# Design review: a minibinder for a WxL domain-containing protein

Target, a WxL domain-containing protein from the Terrabacteria group (possibly a single domain of it): MIAHLMLCDHAQVAGGKLFINGGGISRFFGPGLPPGTSIALLLLVPWEQTNAPIHLELQLLTQDGHAVRDSDGADVRAQAQTEVGRPAGIEPEVPIDLPIAFNVGGLGLPASRYTRRQSVNGATHEAWQLSFSVINDATAS

Starting binder, 63 residues: MARIKIDLDGIHAEFELEAKDGTAAVVEKDAVNPNGNRFRIVAVLAPDGRSITVDIIPLRRRR

Here is the predicted structure of the unmutated complex.
């Protein structure tokens, strides 16, 4: 499984492709995250993992590697489970692309360094994470 | 068939979507976190039956 993760201003899926506006963000300014905070994902699903559910999870981690928790004490995360079929005429050596977009606006985070980590079917990989900084005043909630 | 679960800032939402015969599936839900902030969560399963877009939209006093 190959997975790609990009922070951006906005993403959408149209015609089976990602459309990414303002890709490549590592710093956010102001109180909390800006209105255009988005995460673009592209999974390349190998043949042997098709015709079965693909479960992905996005975690938000502190700079110490601990899960960011919301006001309920629960981990901040997004999860999606979808199934990728086997289109006719595609050879087993060619992975199936799975684009996914999460557009998150207005999420307040204290100033710090954070990491978005993707897991796929319970597996993690260092190439499936990105770090970013929030630079805002301490009154952000 | 796709399932989506969002857990952020005290908001917990789940969606189940199935695209039929090349038609996208769209579901939306409104949610309120413990601080009283309101959100609209829009989930889309594309016509290909696999590609997903989720929008989490804060709802302001004067939309």
């Amino acid at each position: 499984m190959i997975a790609h993760l990009m922070l951006c201003d906005h993403a959408q899926v149209a015609g089976g492709k990602l459309f990414i506006n303002g890709g490549g963000i590592s710093r956010f300014f102001g109180p909390g995250l800006p209105p255009g905070t988005s995460i673009a994902l592209l999974l390349l699903v190998p043949w042997e993992q098709t015709n079965a559910p693909i479960h992905l999870e996005l975690q938000l981690l502190t700079q110490d590697g601990h899960a960011v928790r919301d006001s309920d004490g629960a981990d901040v995360r997004a999860q999606a489970q979808t199934e990728v079929g086997r289109p006719a005429g595609i050879e087993p050596e060619v992975p199936i692309d799975l684009p996914i977009a999460f557009n998150v606006g207005g999420l307040g985070l204290p100033a710090s360094r954070y990491t978005r980590r993707q897991s796929v079917n319970g597996a993690t990989h260092e190439a499936w994470q990105l770090s970013f900084s929030v630079i805002n005043d301490a009154t952000a909630s | 068939m796709a399932r989506i679960k969002i857990d952020l800032d005290g908001i917990h939402a789940e969606f189940e979507l199935e695209a039929k015969d090349g038609t996208a599936a769209v579901v939306e839900k409104d949610a309120v976190n413990p601080n009283g902030n309101r959100f609209r969560i829009v989930a889309v399963l594309a016509p290909d039956g696999r590609s997903i877009t989720v929008d989490i939209i804060p709802l302001r006093r004067r939309r």

The structures and effects described here are computed predictions, and none was verified by experiment.

The starting binder joined the target along two strand edges. Its first strand paired with the target's Arg77 to Gln81, and its fifth with Pro99 to Gly105. Between these seams, binder Ile6, Ile52 and Val54 met a hydrophobic surface that included target Ala78, Ile100 and Phe102. At one end, the binder reached the target's Asp70 loop, and at the other it lay near Thr82, Val84 and Val13.

Each step was built on, and compared with, the best design so far, called the reference.

## The loop beside target Thr82

Step 1 made the change G49M at a loop glycine that only grazed the target's Thr82 and Glu83. Predicted binding was worse than that of the reference. The methionine added no real contact. Binder Arg50 picked up target Pro87 but lost Val84 and its hydrogen bonds to Thr82 and Asp97. Glycine allows unusual backbone angles, which this loop may have needed.

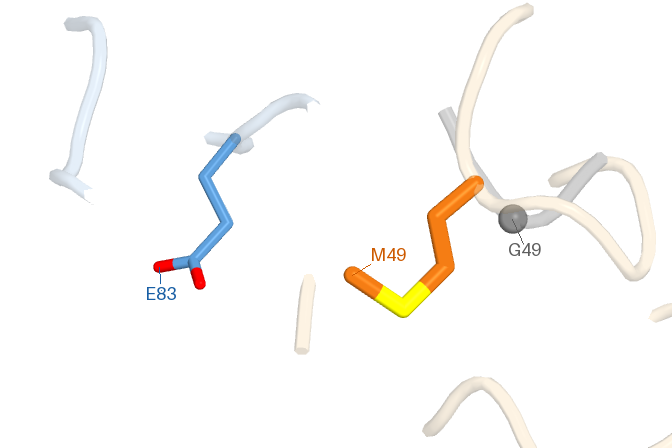
G49M beside target Glu83, with the old side chain in gray, the new one in orange and target residues in blue. Each close-up shows one of several predicted models, with close polar atoms joined by dashes; only those that persist from model to model count as bonds in the text.

Step 2 tried R50H. The arginine lay against the target's Val84, Ile96 and Leu98, and hydrogen-bonded to Thr82 and the Asp97 backbone. The model suggested that the change enhanced recognition of the target, and it became the reference. Histidine kept Thr82, Val84 and Leu98 but gave up Ile96 and Asp97, while binder Ala2 left Thr82. Contacts alone did not explain the gain, though a compact ring may have suited this hydrophobic patch better than a long, charged chain.

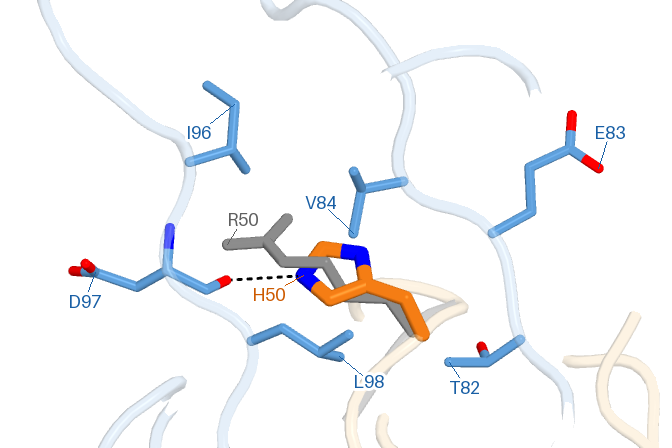
R50H among target Thr82, Val84, Ile96, Asp97 and Leu98.

Step 3 combined F39K and G49A. Binder Phe39 only skimmed target Gly105 and Gly106, as Gly49 did Thr82 and Glu83. This variant was predicted to bind far worse. Both new residues stayed peripheral, but His50 lost its bond to Thr82 and its packing against Leu98. That echoed step 1, although replacing the phenylalanine could also have unsettled the binder's fold.

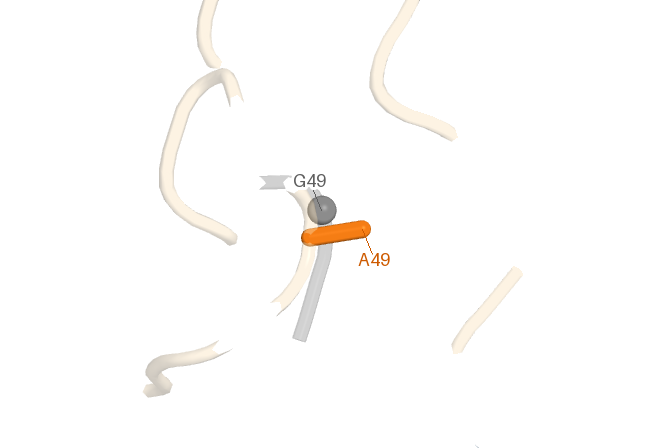
G49A, with no target residue close enough to be drawn.

## The strand edges and target Val13

Step 4 introduced R3S, where the arginine paired through its backbone with target Gln81. Predicted affinity was similar, and the reference stayed. Serine made the same pairing, suggesting that the long side chain had contributed little.

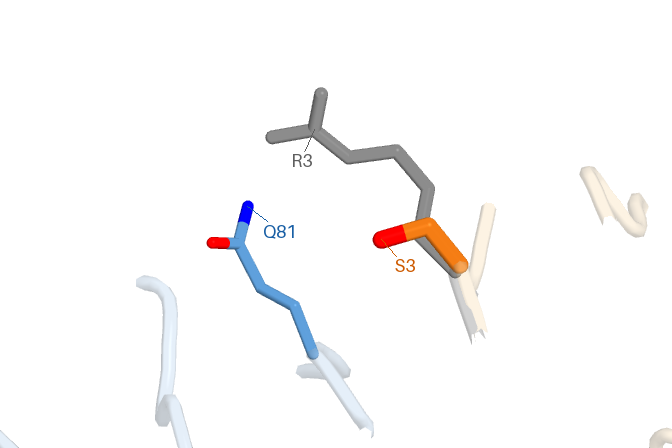
R3S opposite target Gln81.

Step 5 made T53Q in the fifth strand, where the threonine hydrogen-bonded to the backbone of target Val13. Relative to the reference, the change appeared to favor complex formation in the model, and it was carried forward. Glutamine kept that bond and also rested against Val13 and Ala101, while binder Ser51 lost its contact with Val13 and Asp55 its packing against Asn103. The longer side chain probably covered more surface while still offering a polar tip to the backbone.

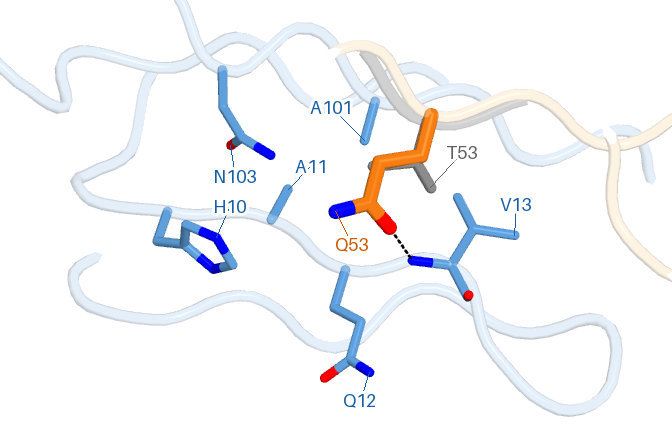
T53Q near target Gln12, Val13, Ala101 and Asn103.

Step 6 tested A46Q, at a loop alanine that just reached target Val13. Modelled binding was on par with the reference, so the change was not kept. Gln46 leaned on Val13 and bonded to its backbone, but Gln53 lost Ala101. The glutamines may have competed for the same small patch.

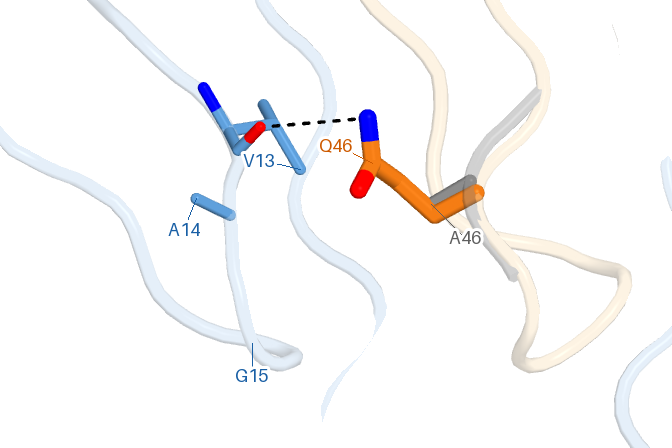
A46Q beside target Val13, Ala14 and Gly15.

## The Asp70 loop and the central strand pairing

Step 7 paired I4M with G10V. Binder Ile4 lightly touched target Gln79 and Ala80, and the Gly10 backbone hydrogen-bonded to Asp70. The model suggested that the pair severely hindered recognition. No reliable bound arrangement emerged, leaving no contacts to interpret. A branched valine could have strained the glycine turn, but the methionine could not be ruled out.

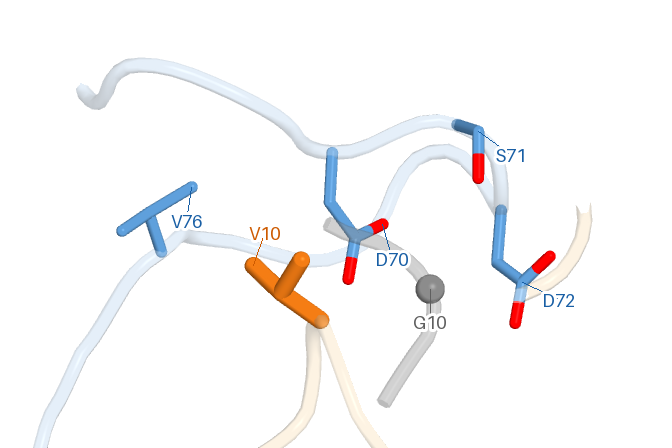
G10V laid onto the reference pose, near target Asp70, Ser71, Asp72 and Val76.

Step 8 made V54E. The valine paired with the backbone of target Ala101 and Asn103, and its side chain sat against Phe102. The variant was predicted to bind far worse. Glutamate kept those contacts and added a hydrogen bond to the Asn103 backbone. However, binder Ile56 lost Asn103 and Val104, and Gln53 lost Ala101. Placing a charge in this hydrophobic seam was probably costly and loosened the end of the strand.

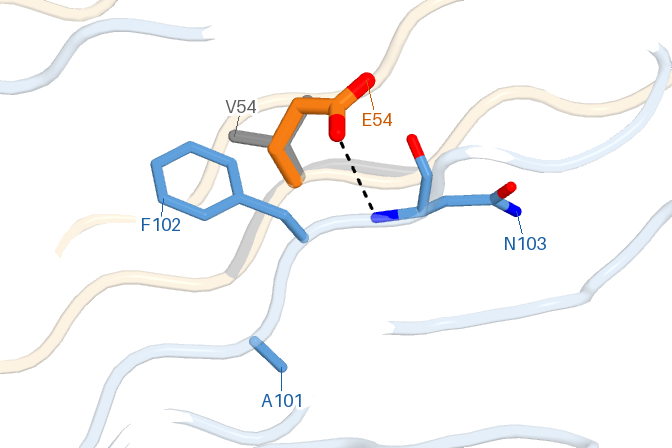
V54E against target Ala101, Phe102 and Asn103.

Step 9 combined H12R and D48T. Binder His12 hydrogen-bonded to target Asp72, while Asp48 was only just in reach of Gly16. Predicted affinity was far lower. Neither new residue held a stable contact, so arginine gained nothing from the nearby aspartates. Binder His50 moved to Gly85 and lost Thr82 and Leu98, and Ser51 replaced Gln53 in packing against Val13. Both ends of the interface were disturbed, and either change could have been responsible.

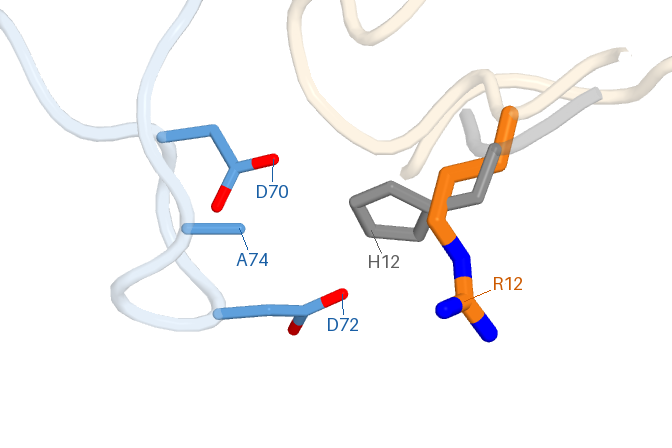
H12R near target Asp70, Asp72 and Ala74.

## Around target Val104 and Leu107

Step 10 brought together R3K and I56H. Binder Arg3 paired with target Gln81, while Ile56 paired with Asn103 and lay against Val104. The changes seemed to leave modelled complex formation unaffected and were not adopted. Both replacements kept those contacts, and binder Leu8 now reached Val104. The backbone may have mattered more than the exact side chain at these positions.

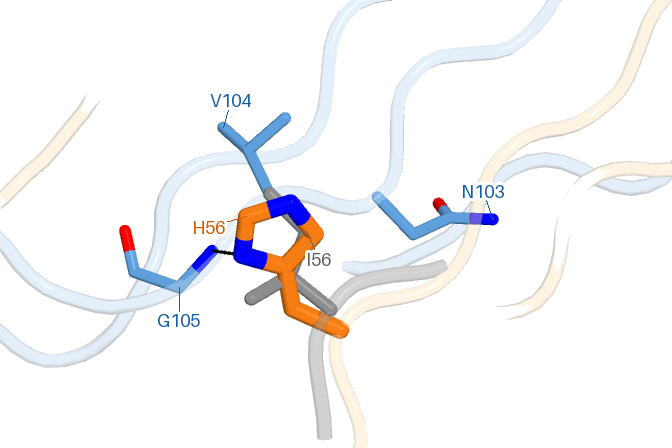
I56H alongside target Asn103, Val104 and Gly105.

Step 11 tried L8A, shortening a leucine that rested on target Leu107. Predicted binding was on par with the reference, which was retained. Alanine only brushed Asp70 and Val76, and binder Asp55 regained its packing against Asn103. The leucine's contact was apparently dispensable.

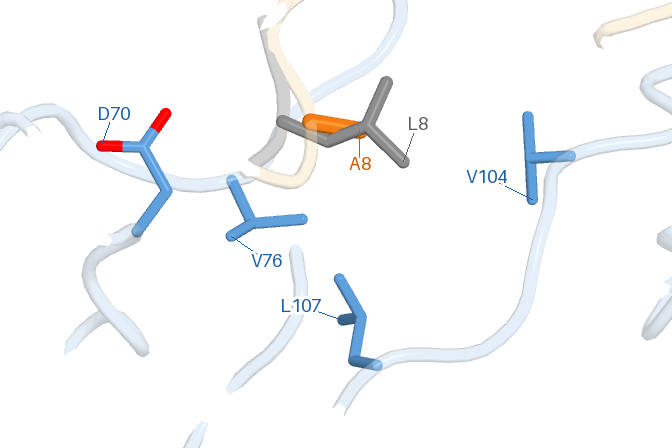
L8A amid target Asp70, Val76, Val104 and Leu107.

Step 12 combined H12V and V54Y, replacing the histidine bonded to target Asp72 and the valine against Phe102. The model suggested that this greatly hindered recognition, and it gave no dependable pose. Valine could not supply the histidine's hydrogen bond, and tyrosine may have been too bulky for the seam, but these effects could not be separated.

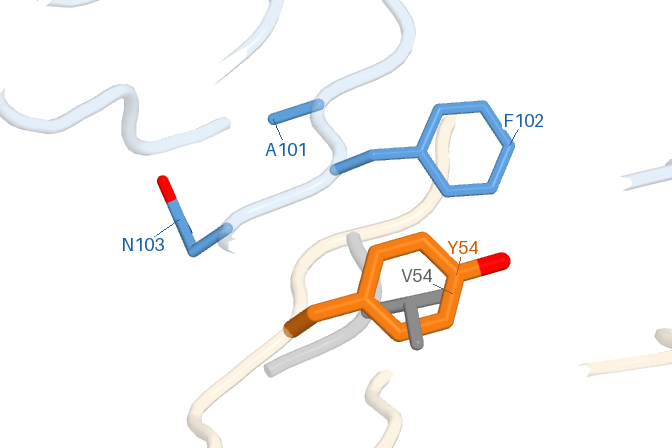
V54Y laid onto the reference pose, beside target Ala101, Phe102 and Asn103.

Step 13 made R3D and L8E, at the arginine paired with target Gln81 and the leucine touching Leu107. The variant was predicted to bind far worse, and its placement on the target was uncertain. Glutamate would have sat among hydrophobic residues and near the target's Asp70 and Asp72, a plausible penalty. Aspartate, which is poorly suited to strands, may also have contributed.

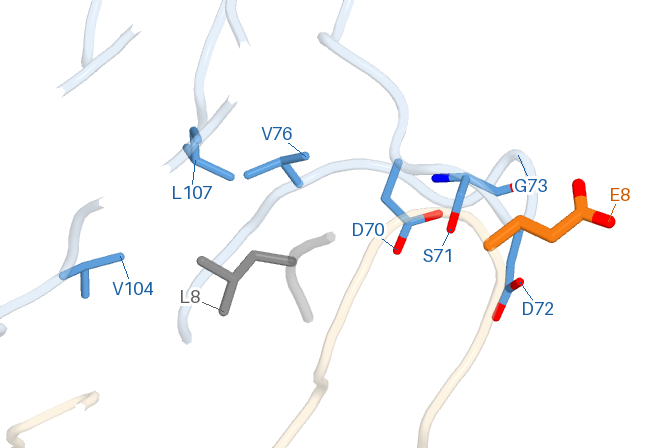
L8E laid onto the reference pose, near target Asp70, Asp72, Val76, Val104 and Leu107.

Step 14 joined L8T with N35R. Binder Leu8 contacted target Leu107, whereas Asn35 had no lasting contact with the target. Predicted affinity was higher, and the variant became the reference. Thr8 made only glancing contact with Asp70, Val76, Val104 and Leu107, and Arg35 stayed off the interface, so contacts did not account for the gain. Threonine may have suited this partly polar edge, or arginine may have acted through the fold or overall charge.

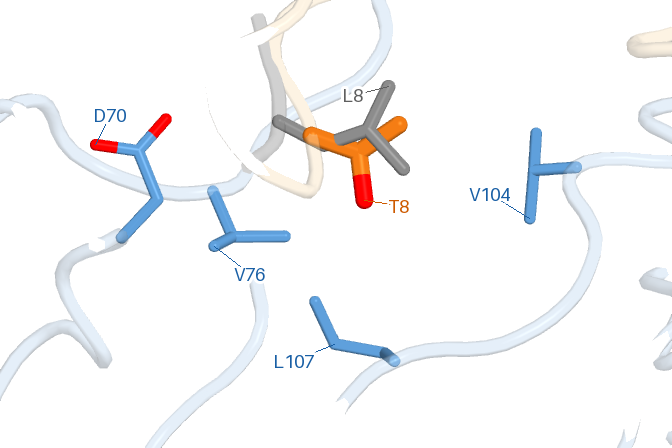
L8T amid target Asp70, Val76, Val104 and Leu107.

## The Val84 and Leu98 patch and the first strand

Step 15 tested H50Y. The histidine lay against target Val84 and Leu98, with its backbone bonded to Thr82. Complex formation seemed unaffected in the model, and histidine was kept. Tyrosine reproduced these contacts, consistent with either flat ring fitting the patch.

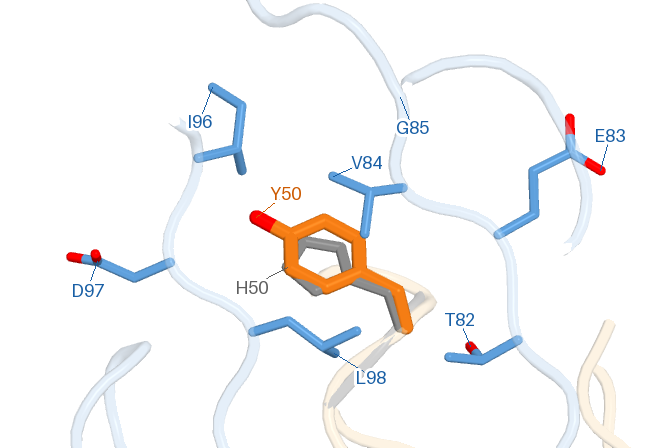
H50Y near target Thr82, Val84, Asp97 and Leu98.

Step 16 combined G10R and H50V, at the glycine bonded to target Asp70 and the histidine touching Thr82, Val84 and Leu98. Predicted binding was far worse than that of the reference. Arg10 found no stable partner, although binder His12 picked up a hydrogen bond to Asp70. Val50 kept the hydrophobic contacts but lost the Thr82 bond. Each change gave up a backbone anchor, and either loss could have mattered.

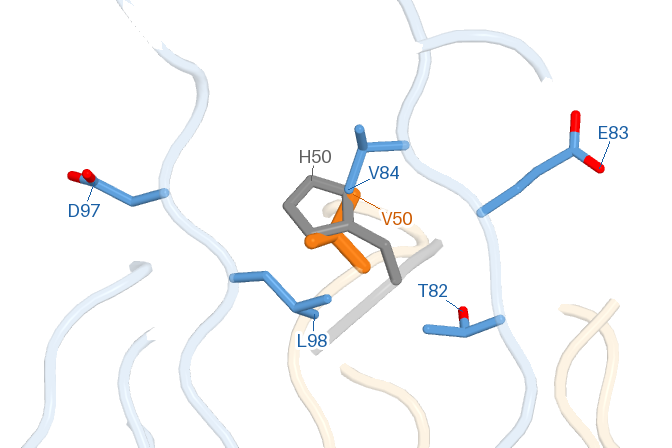
H50V near target Thr82, Val84 and Leu98.

Step 17 introduced S51L, where the serine sat against target Pro99. The model suggested that this strongly hindered recognition. Leucine left Pro99, settled against Thr82 and took over the backbone bond from His50. Binder Ile6 lost Phe102, and His12 lost Asp72. New contacts from binder Asp7 to Arg77, Asp9 to Asp70 and Ile52 to Val13 did not compensate. The larger side chain probably pushed the binder out of its seat.

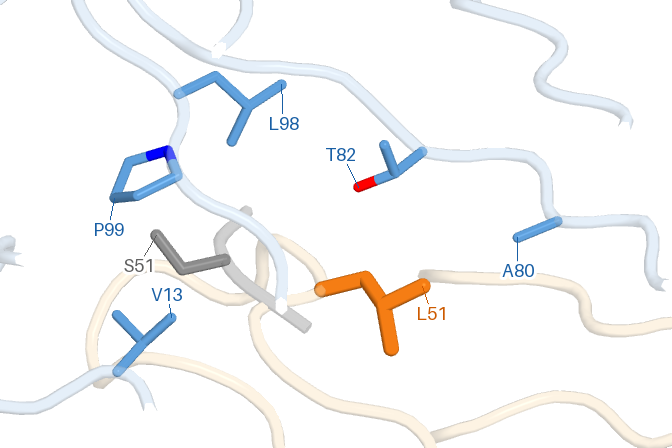
S51L among target Val13, Thr82, Leu98 and Pro99.

Step 18 made K5N, at a lysine whose backbone paired with target Gln79. The variant was predicted to bind about the same and was not kept. Asparagine preserved the pairing and added a hydrogen bond to Gln79, while binder Asp7 formed a salt bridge with Arg77. These polar contacts may have gained little over contact with water.

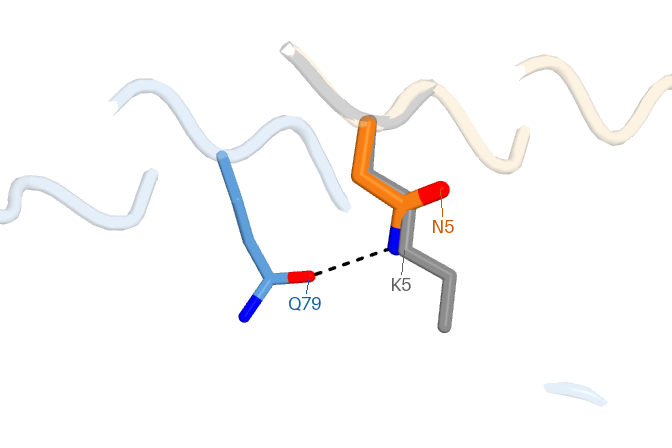
K5N opposite target Gln79.

## The whole interface

The best design came from step 14 and carried L8T, N35R, R50H and T53Q. It was predicted to bind far better than the starting design, with a confidently modelled interface.

Final binder: MARIKIDTDGIHAEFELEAKDGTAAVVEKDAVNPRGNRFRIVAVLAPDGHSIQVDIIPLRRRR

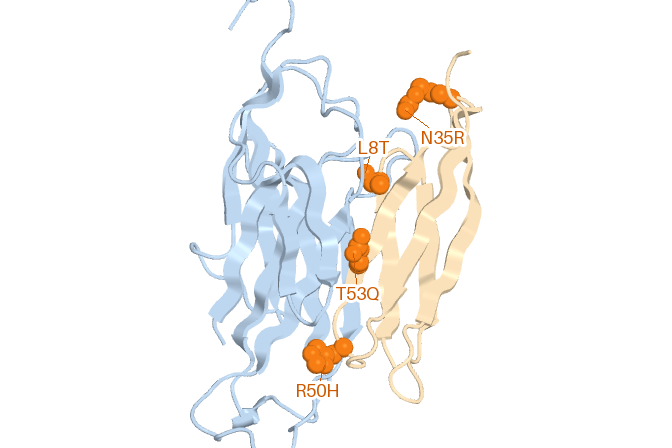
The final complex, with the target in pale blue, the binder in pale orange and side chains that differ from the start as orange spheres.

The predictions favored a binder that paired with both target edges: positions 3, 5 and 7 along Arg77 to Gln81, and positions 52, 54 and 56 along Pro99 to Asn103. Between them, binder Ile6, Ile52 and Val54 supplied moderately sized hydrophobic side chains, although positions 6 and 52 were never varied. Glutamate at 54 was strongly disfavored, as was tyrosine in a paired change. Positions 3, 5 and 56 tolerated some substitution.

Near target Thr82, the predictions favored glycine at binder position 49, histidine or tyrosine at 50, and serine over leucine at 51. Every variant that lost the backbone bond from position 50 to Thr82 fared worse. Glutamine at 53 suited target Val13 and Ala101, while another at 46 added nothing.

At the target's acidic Asp70 loop, the predictions favored keeping binder Gly10 and His12, with an uncharged residue at 8, where threonine was carried forward together with Arg35. That evidence came mostly from paired changes and was less certain. The main things to avoid were charge in the hydrophobic seam, extra bulk in the turns, and new contacts made at the expense of the backbone anchors.